The target is the mRNA interferase YafO: MTIEISINEDTRKDFIDDIFLRHPELEKSIIQDFYRYKVTGELPSYFGTDVAYTEPHAAIKAGLMHIHLKFPPDCFPENLPQSDRKCKMGDPEKDACLVYVQGELYENKYSILGILNPDAHAMARDKNIMSYLSRMAQKFRDEN

The starting antibody Fv, numbered sequentially along each chain (H: heavy, L: light, target residues unprefixed), is: VH: QVQLQESGPGLVKPSQTLSLTCSFSGFSLSNSYYADGWIRQPSGKGLEWLAYILYSGYIVYNPSLKSRLTISKDTSKNQVSLKITSVTAADTAVYFCARETPIPLEYWGQGTLVTVSS VL: DIQMTQSTSSLSASVGDRVTITCRASQRIDYSLAWYQQKPGKAVKLLIYYVKQLLSGVPSRFSGSGSGTDYTLTISSLQQEDFATYFCQQDKGYVTTFGQGTKLEIK

Computed backbone of the complex, before any changes:
């Protein structure tokens, strides 16, 4: 099965482009590693736990997901199970995640909505950010 | 009906600049991520990657050749260009352009021979 | 840079043979390993990506395997059209490198 990954055109300017400017090595690696991870199940060393947001309600309804990230060359310990690979809240510069959504009708389609950093946990509590990401995720799912 | 077409000079004199162009056509808008690159192959030899340019404009060069390479793109023409300065006989090769999607080097051109000779 | 070594530069085989081509990386590569085919005077063609994922349209007699630093391409029953040069490639990060190639010739 072929997987299709897009960078969300509605969210890229605010939540992706600046990250790639700061970490240019990630632009290629995140997309290719996300593709490989979804196709093969093999976990990239800098990908952590991959879970749904549990709040706000709009994020739940939209099926908004996130993957904890380290920025290469930083990585999670190789023998750490994925469910334990979590960013620590005490270091905002190392607190990052990849935000994405899977299609509803077309489950092989994914939209990457953002890379949240610094202080990804604080950003996830920001109602304006989460409402916006949830609306754009819902738009993607309505079309896919 | 995806097509990549290399265009180059055929023959270049030593010490001059080698210029190549790759034209892309037939690609769908459904995949917003890609990187376009150049790979060369001297006669009877292996493949040597030269450069990538991402859809965003970010550029990566082969470190051993970086000082002599320039890659650029013209999005209005769907073209990617490569220049190699100060060429020698060692730069004689078939030059391929290729497009990488999330699948590595999924699409290749047919190649164009460039000979560096007096 | 990660170096890719194909220790066998040329391999002779007959139609119907099972053929294995090997490739070694100078350090661990995650699953960022691809295999390419090139016939004389022709363009390069992707066969397998991410170690064992077969590109659409590639015959099922081709398969890939490996992990860590050691990778293989296998052709289960060699056909006349499979005589070509085969290259491995690592694509971990932006800097990419190819093995020097293994030429598969008619015995």
């Amino acid at each position: 099965m072929t997987i299709e990954i897009s960078i969300n055109e509605d969210t890229r300017k605010d939540f992706i482009d600046d990250i790639f400017l700061r970490h240019p090595e990630l632009e290629k690696s995140i997309i290719q590693d996300f593709y490989r991870y979804k196709v093969t199940g093999e976990l990239p060393s800098y990908f952590g736990t991959d879970v749904a947001y549990t709040e706000p309600h709009a994020a739940i309804k939209a099926g908004l997901m996130h993957i904890h990230l380290k920025f290469p060359p930083d990585c999670f310990p190789e023998n750490l199970p994925q469910s334990d690979r979590k960013c620590k809240m005490g270091d905002p510069e190392k607190d990052a995640c990849l935000v994405y959504v899977q299609g509803e009708l077309y489950e092989n389609k994914y939209s990457i909505l953002g890379i949240l950093n610094p202080d990804a946990h604080a950003m996830a509590r920001d109602k304006n950010i989460m409402s916006y990401l949830s609306r754009m995720a819902q738009k993607f799912r309505d079309e896919n | 009906q995806v097509q990549l077409q290399e265009s180059g000079p055929g023959l270049v004199k030593p010490s001059q600049t080698l210029s190549l162009t790759c034209s892309f056509s037939g690609f769908s808008l459904s995949n917003s991520y890609y990187a376009d690159g150049w790979i060369r192959q001297p006669s009877g030899k292996g493949l040597e990657w030269l450069a990538y340019i991402l859809y965003s404009g970010y550029i990566v060069y082969n470190p051993s050749l970086k000082s002599r390479l320039t890659i650029s793109k013209d999005t209005s023409k769907n073209q990617v260009s490569l220049k190699i300065t100060s060429v020698t006989a060692a730069d004689t090769a078939v030059y391929f352009c290729a497009r990488e999607t999330p699948i590595p080097l999924e699409y290749w051109g047919q190649g164009t021979l460039v000979t560096v000779s007096s | 840079d990660i170096q890719m070594t194909q220790s066998t530069s040329s391999l002779s085989a007959s139609v119907g043979d099972r053929v294995t081509i090997t490739c070694r990386a100078s350090q661990r590569i995650d699953y960022s390993l691809a295999w390419y085919q090139q016939k004389p005077g022709k363009a390069v063609k992707l066969l397998i990506y991410y170690v064992k994922q077969l590109l659409s349209g590639v015959p099922s007699r081709f398969s890939g395997s490996g992990s860590g630093t050691d990778y293989t391409l296998t052709i289960s029953s060699l056909q006349q059209e499979d005589f070509a040069t085969y290259f491995c490639q690592q694509d971990k990060g932006y800097v990419t490198t190819f093995g020097q190639g293994t030429k598969l010739e008619i015995k």

All structures and binding outcomes here are computational predictions, not measurements.

Would you expect H:P102V to loosen this binder's hold on the target?

Result: No, it tightens the predicted hold, and the edit is kept. Valine rests against Y35 as the CDR-H3 proline did, while the neighbouring H:T101 backbone gains a hydrogen bond to Q32. Removing proline's ring may let the loop settle better, even though the H:Y55 bond to R12 and the L:Y50 bond to the Q32 backbone disappear.

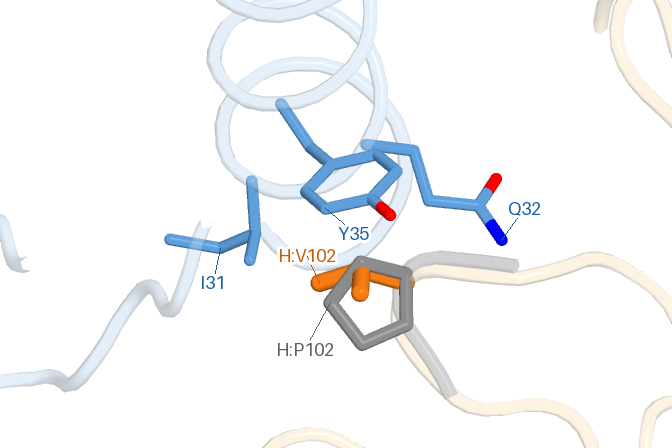
H:P102V, with the old side chain gray, the new one orange, and target residues I31, Q32 and Y35 blue. The close-ups each come from a single predicted structure, whose polar contacts are dashed; the text counts only contacts that most of the models share.

In terms of binding, is H:Y58K/H:E100R an improvement or a regression over the best design so far?

Result: A large predicted regression, so it is discarded. Beforehand, H:Y58 in CDR-H2 lies against P24, and H:E100 in CDR-H3 forms a salt bridge with K28 and a hydrogen bond to Q32. Afterwards, the binder cannot be placed reliably. Arginine plausibly repels K28, but losing the tyrosine may also matter.

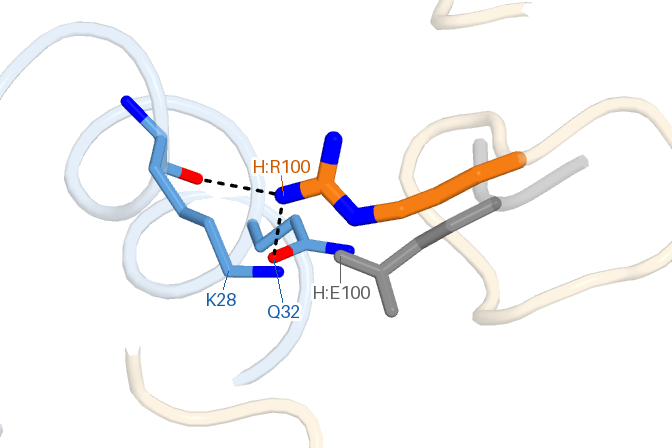
H:E100R with target residues K28 and Q32.

Would you expect H:S30I to destabilise the binder–target complex?

Result: No, predicted stability stays about the same, and serine is retained. Isoleucine cannot make this CDR-H1 serine's hydrogen bond to E9 and finds no lasting contact. New hydrogen bonds from H:Y55 to R12 and E27 may compensate.

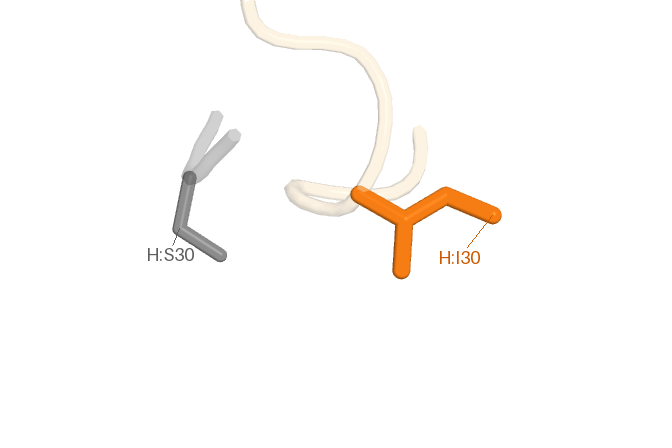
H:S30I, with the old binder laid onto the new pose.

In the computational model, does H:N31Q/H:S32A tighten or loosen the complex?

Result: Neither; modelled binding is about unchanged, and the candidate is set aside. In CDR-H1, H:N31 lies against E9, whereas glutamine only grazes R12. Alanine meets I5 and S6 where serine had no consistent partner, so a loss and a gain may cancel.

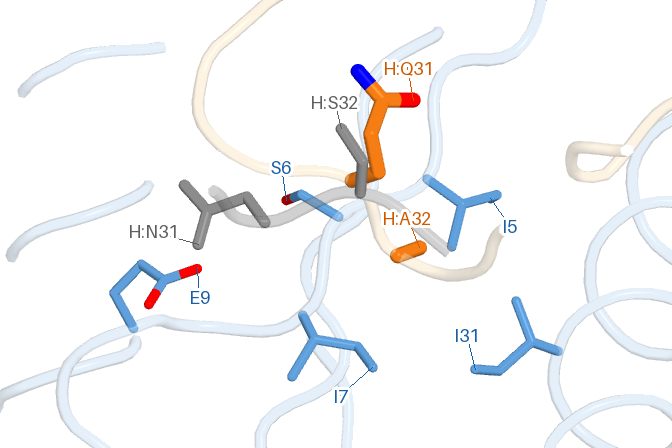
H:N31Q/H:S32A with target residues I5, S6, I7, E9 and I31.

Would you expect L:Q53W to loosen the binder's hold?

Result: Yes, the predicted hold loosens greatly, so glutamine stays. This CDR-L2 residue sits against V39 and T40, but tryptophan keeps only T40, and H:I103 comes away from Y35. The bulky ring may disturb the fit along this target helix.

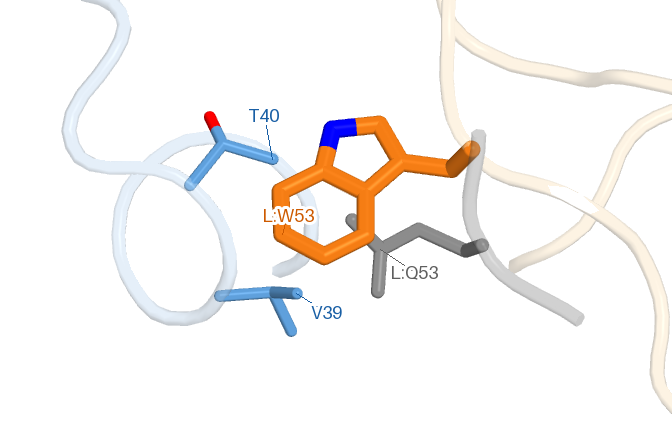
L:Q53W with target residues V39 and T40.

For binding, is H:Y55M/L:V51A an improvement or a regression over the best design so far?

Result: A predicted improvement, and both edits carry forward. In CDR-H2, tyrosine's contact with R12 gives way to methionine packing against I7 and E27, with a backbone hydrogen bond to E27. A flexible, nonpolar side chain plausibly suits I7. The CDR-L2 position has no lasting target contact as valine or alanine, yet its neighbour L:Y50 regains its bond to the Q32 backbone, and L:S32 bonds to R36. Either edit could be responsible.

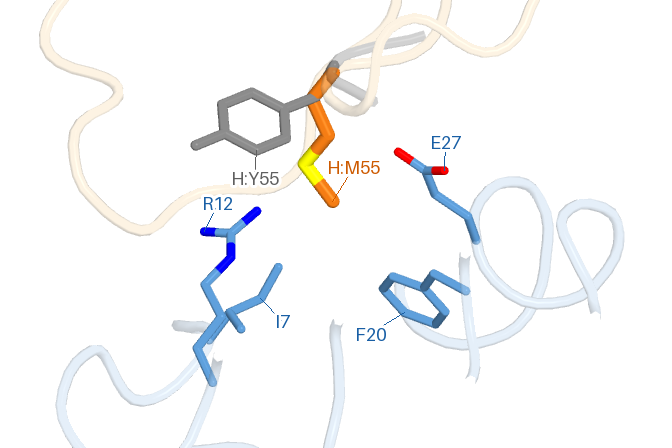
H:Y55M with target residues I7, R12, F20 and E27.

Would you expect H:V102P/L:T96Y to destabilise the complex?

Result: Yes, it is predicted to be strongly destabilised, and neither edit is kept. The restored proline touches I5 and I31 besides Y35, and the CDR-L3 tyrosine hydrogen-bonds to K28, which threonine did not engage. However, L:D91 loses its salt bridge with K28, H:M55 leaves I7, and H:Y33 leaves Q32. The new contacts seem to displace more useful ones, though the blame cannot be divided.

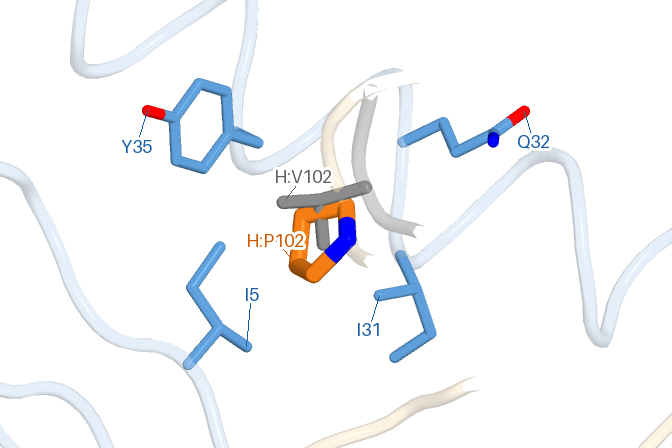
H:V102P with target residues I5, I31, Q32 and Y35.

In the model, does H:L54I tighten or loosen the complex?

Result: It loosens the modelled complex greatly, so leucine stays. This CDR-H2 leucine spans E27 and K28, while isoleucine reaches only E27. H:M55 also loses I7, and H:N31 loses its hydrogen bonds to E9 and the I7 backbone. Branching closer to the backbone may shift the surrounding loops, even with size unchanged.

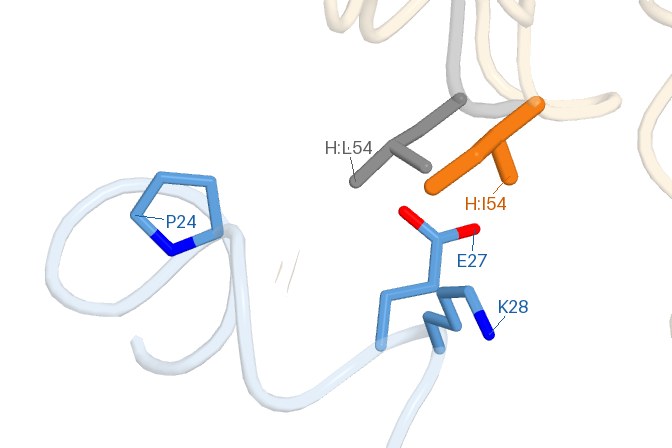
H:L54I with target residues P24, E27 and K28.

Would you expect H:I59K/L:D91N to loosen the hold on the target?

Result: No, the predicted hold tightens, making this the best design so far. In CDR-L3, asparagine replaces aspartate's salt bridge to K28 with a hydrogen bond. With H:E100 already pairing with K28, a neutral partner may be cheaper to bury. The CDR-H2 position makes no persistent target contact as isoleucine or lysine, but its contribution cannot be excluded.

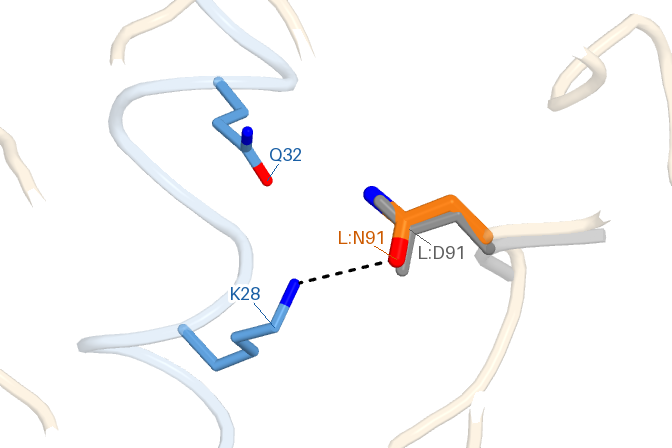
L:D91N with target residues K28 and Q32.

Is the H:I103T/H:P104S candidate an improvement or a regression in binding?

Result: A large predicted regression, and it is dropped. In CDR-H3, threonine still meets Y35, and serine brushes Q32 as lightly as proline did, so the contacts do not explain the result. Reduced nonpolar surface or a floppier loop might.

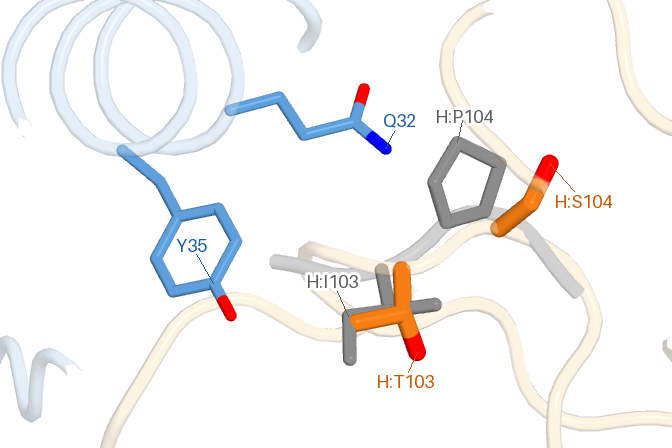
H:I103T/H:P104S with target residues Q32 and Y35.

Would you expect H:V102P/L:Y94N to destabilise the complex?

Result: Yes, predicted stability falls sharply, and both edits are rejected. L:Y94 in CDR-L3 lies against E25 and K28 and hydrogen-bonds to the E25 backbone; the smaller asparagine only skims this patch. Proline again adds I5 and I31, while H:M55 again loses I7 and H:Y33 loses Q32. That recurrence casts suspicion on proline without clearing the asparagine.

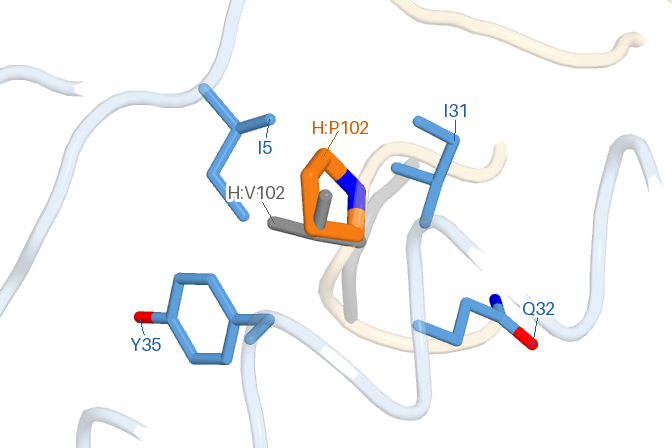
H:V102P with target residues I5, I31, Q32 and Y35.

In the model, does H:E100D/L:Y31E tighten or loosen the complex?

Result: It loosens the modelled complex greatly and is not adopted. The shorter CDR-H3 aspartate keeps the K28 salt bridge and bonds to Q32, although H:M55 slips off I7. In CDR-L1, a tyrosine resting on E42 becomes a negative charge beside it. Repulsion is a likely cause, but the edits are not tested separately.

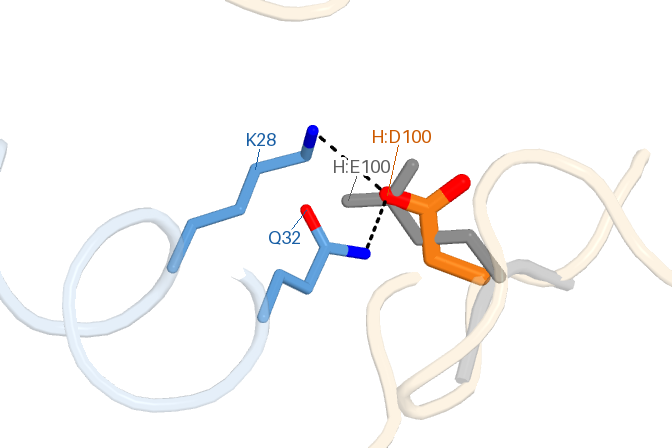
H:E100D with target residues K28 and Q32.

Would you expect H:S56T/L:Y50R to loosen the binder's hold?

Result: Yes, the predicted hold is far weaker, and the candidate is discarded. H:S56 in CDR-H2 hydrogen-bonds to E27, while L:Y50 in CDR-L2 lies against Y35 and R36 and bonds to the Q32 backbone. The edited binder docks differently, with threonine on Y132 and arginine on A122 and M123. Arginine may be repelled by R36, or threonine's extra methyl may crowd E27.

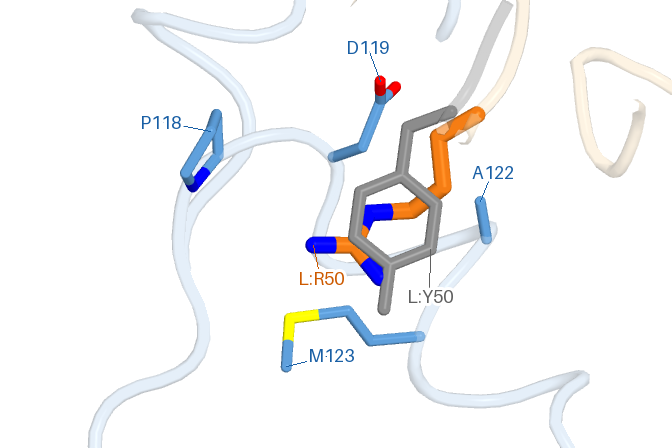
L:Y50R, with the old binder laid onto the new pose, and target residues P118, D119, A122 and M123.

In terms of binding, is L:Y50H an improvement or a regression over the best design so far?

Result: A predicted regression, so tyrosine stays. Histidine preserves the packing against Y35 and R36 but not the bond to the Q32 backbone, probably because it is shorter. H:Y33 also loses Q32 and H:I103 loses Y35, which may add to the cost.

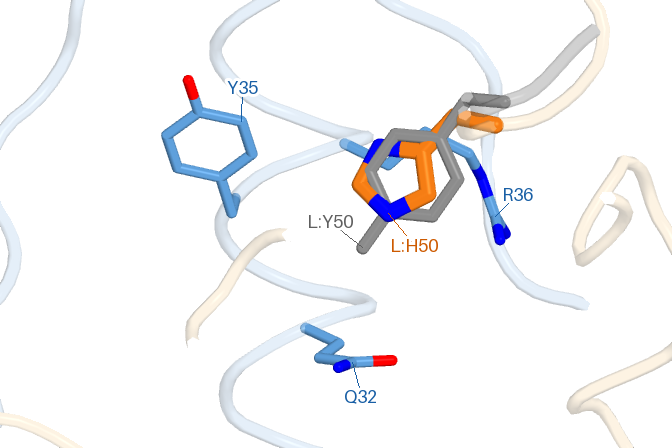
L:Y50H with target residues Q32, Y35 and R36.

The best design overall, predicted to bind far better than the start and with a confidently modelled interface, carries H:Y55M/H:I59K/H:P102V/L:V51A/L:D91N: VH: QVQLQESGPGLVKPSQTLSLTCSFSGFSLSNSYYADGWIRQPSGKGLEWLAYILMSGYKVYNPSLKSRLTISKDTSKNQVSLKITSVTAADTAVYFCARETVIPLEYWGQGTLVTVSS VL: DIQMTQSTSSLSASVGDRVTITCRASQRIDYSLAWYQQKPGKAVKLLIYYAKQLLSGVPSRFSGSGSGTDYTLTISSLQQEDFATYFCQQNKGYVTTFGQGTKLEIK

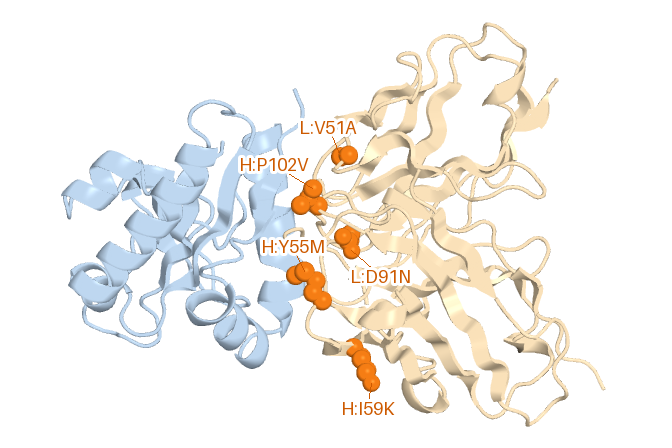
The final complex, with the target pale blue, the binder pale orange, and side chains that differ from the start as orange spheres.

The predictions favor a binder that follows YafO's helical surface from P24 to T40 and also reaches the strand at I7. Around K28, they favor acidic H:E100, neutral polar L:N91 and aromatic L:Y94. Around Y35, they favor nonpolar H:V102 and H:I103, with L:Y50 supplying both a ring and a hydrogen bond to the Q32 backbone. Near E27 and I7, they favor leucine at H:54, flexible H:M55 and small, polar H:S56. Support is firmest for H:V102, H:L54, L:Y50 and L:Q53, each tested by a lone edit; the other preferences are inferred from paired edits.

The predictions disfavor proline at H:102, isoleucine at H:54 and a bulky ring at L:53, and probably like charges facing K28, R36 or E42. Added contacts and conservative swaps are no guarantee of a better prediction, since packing elsewhere can shift with them.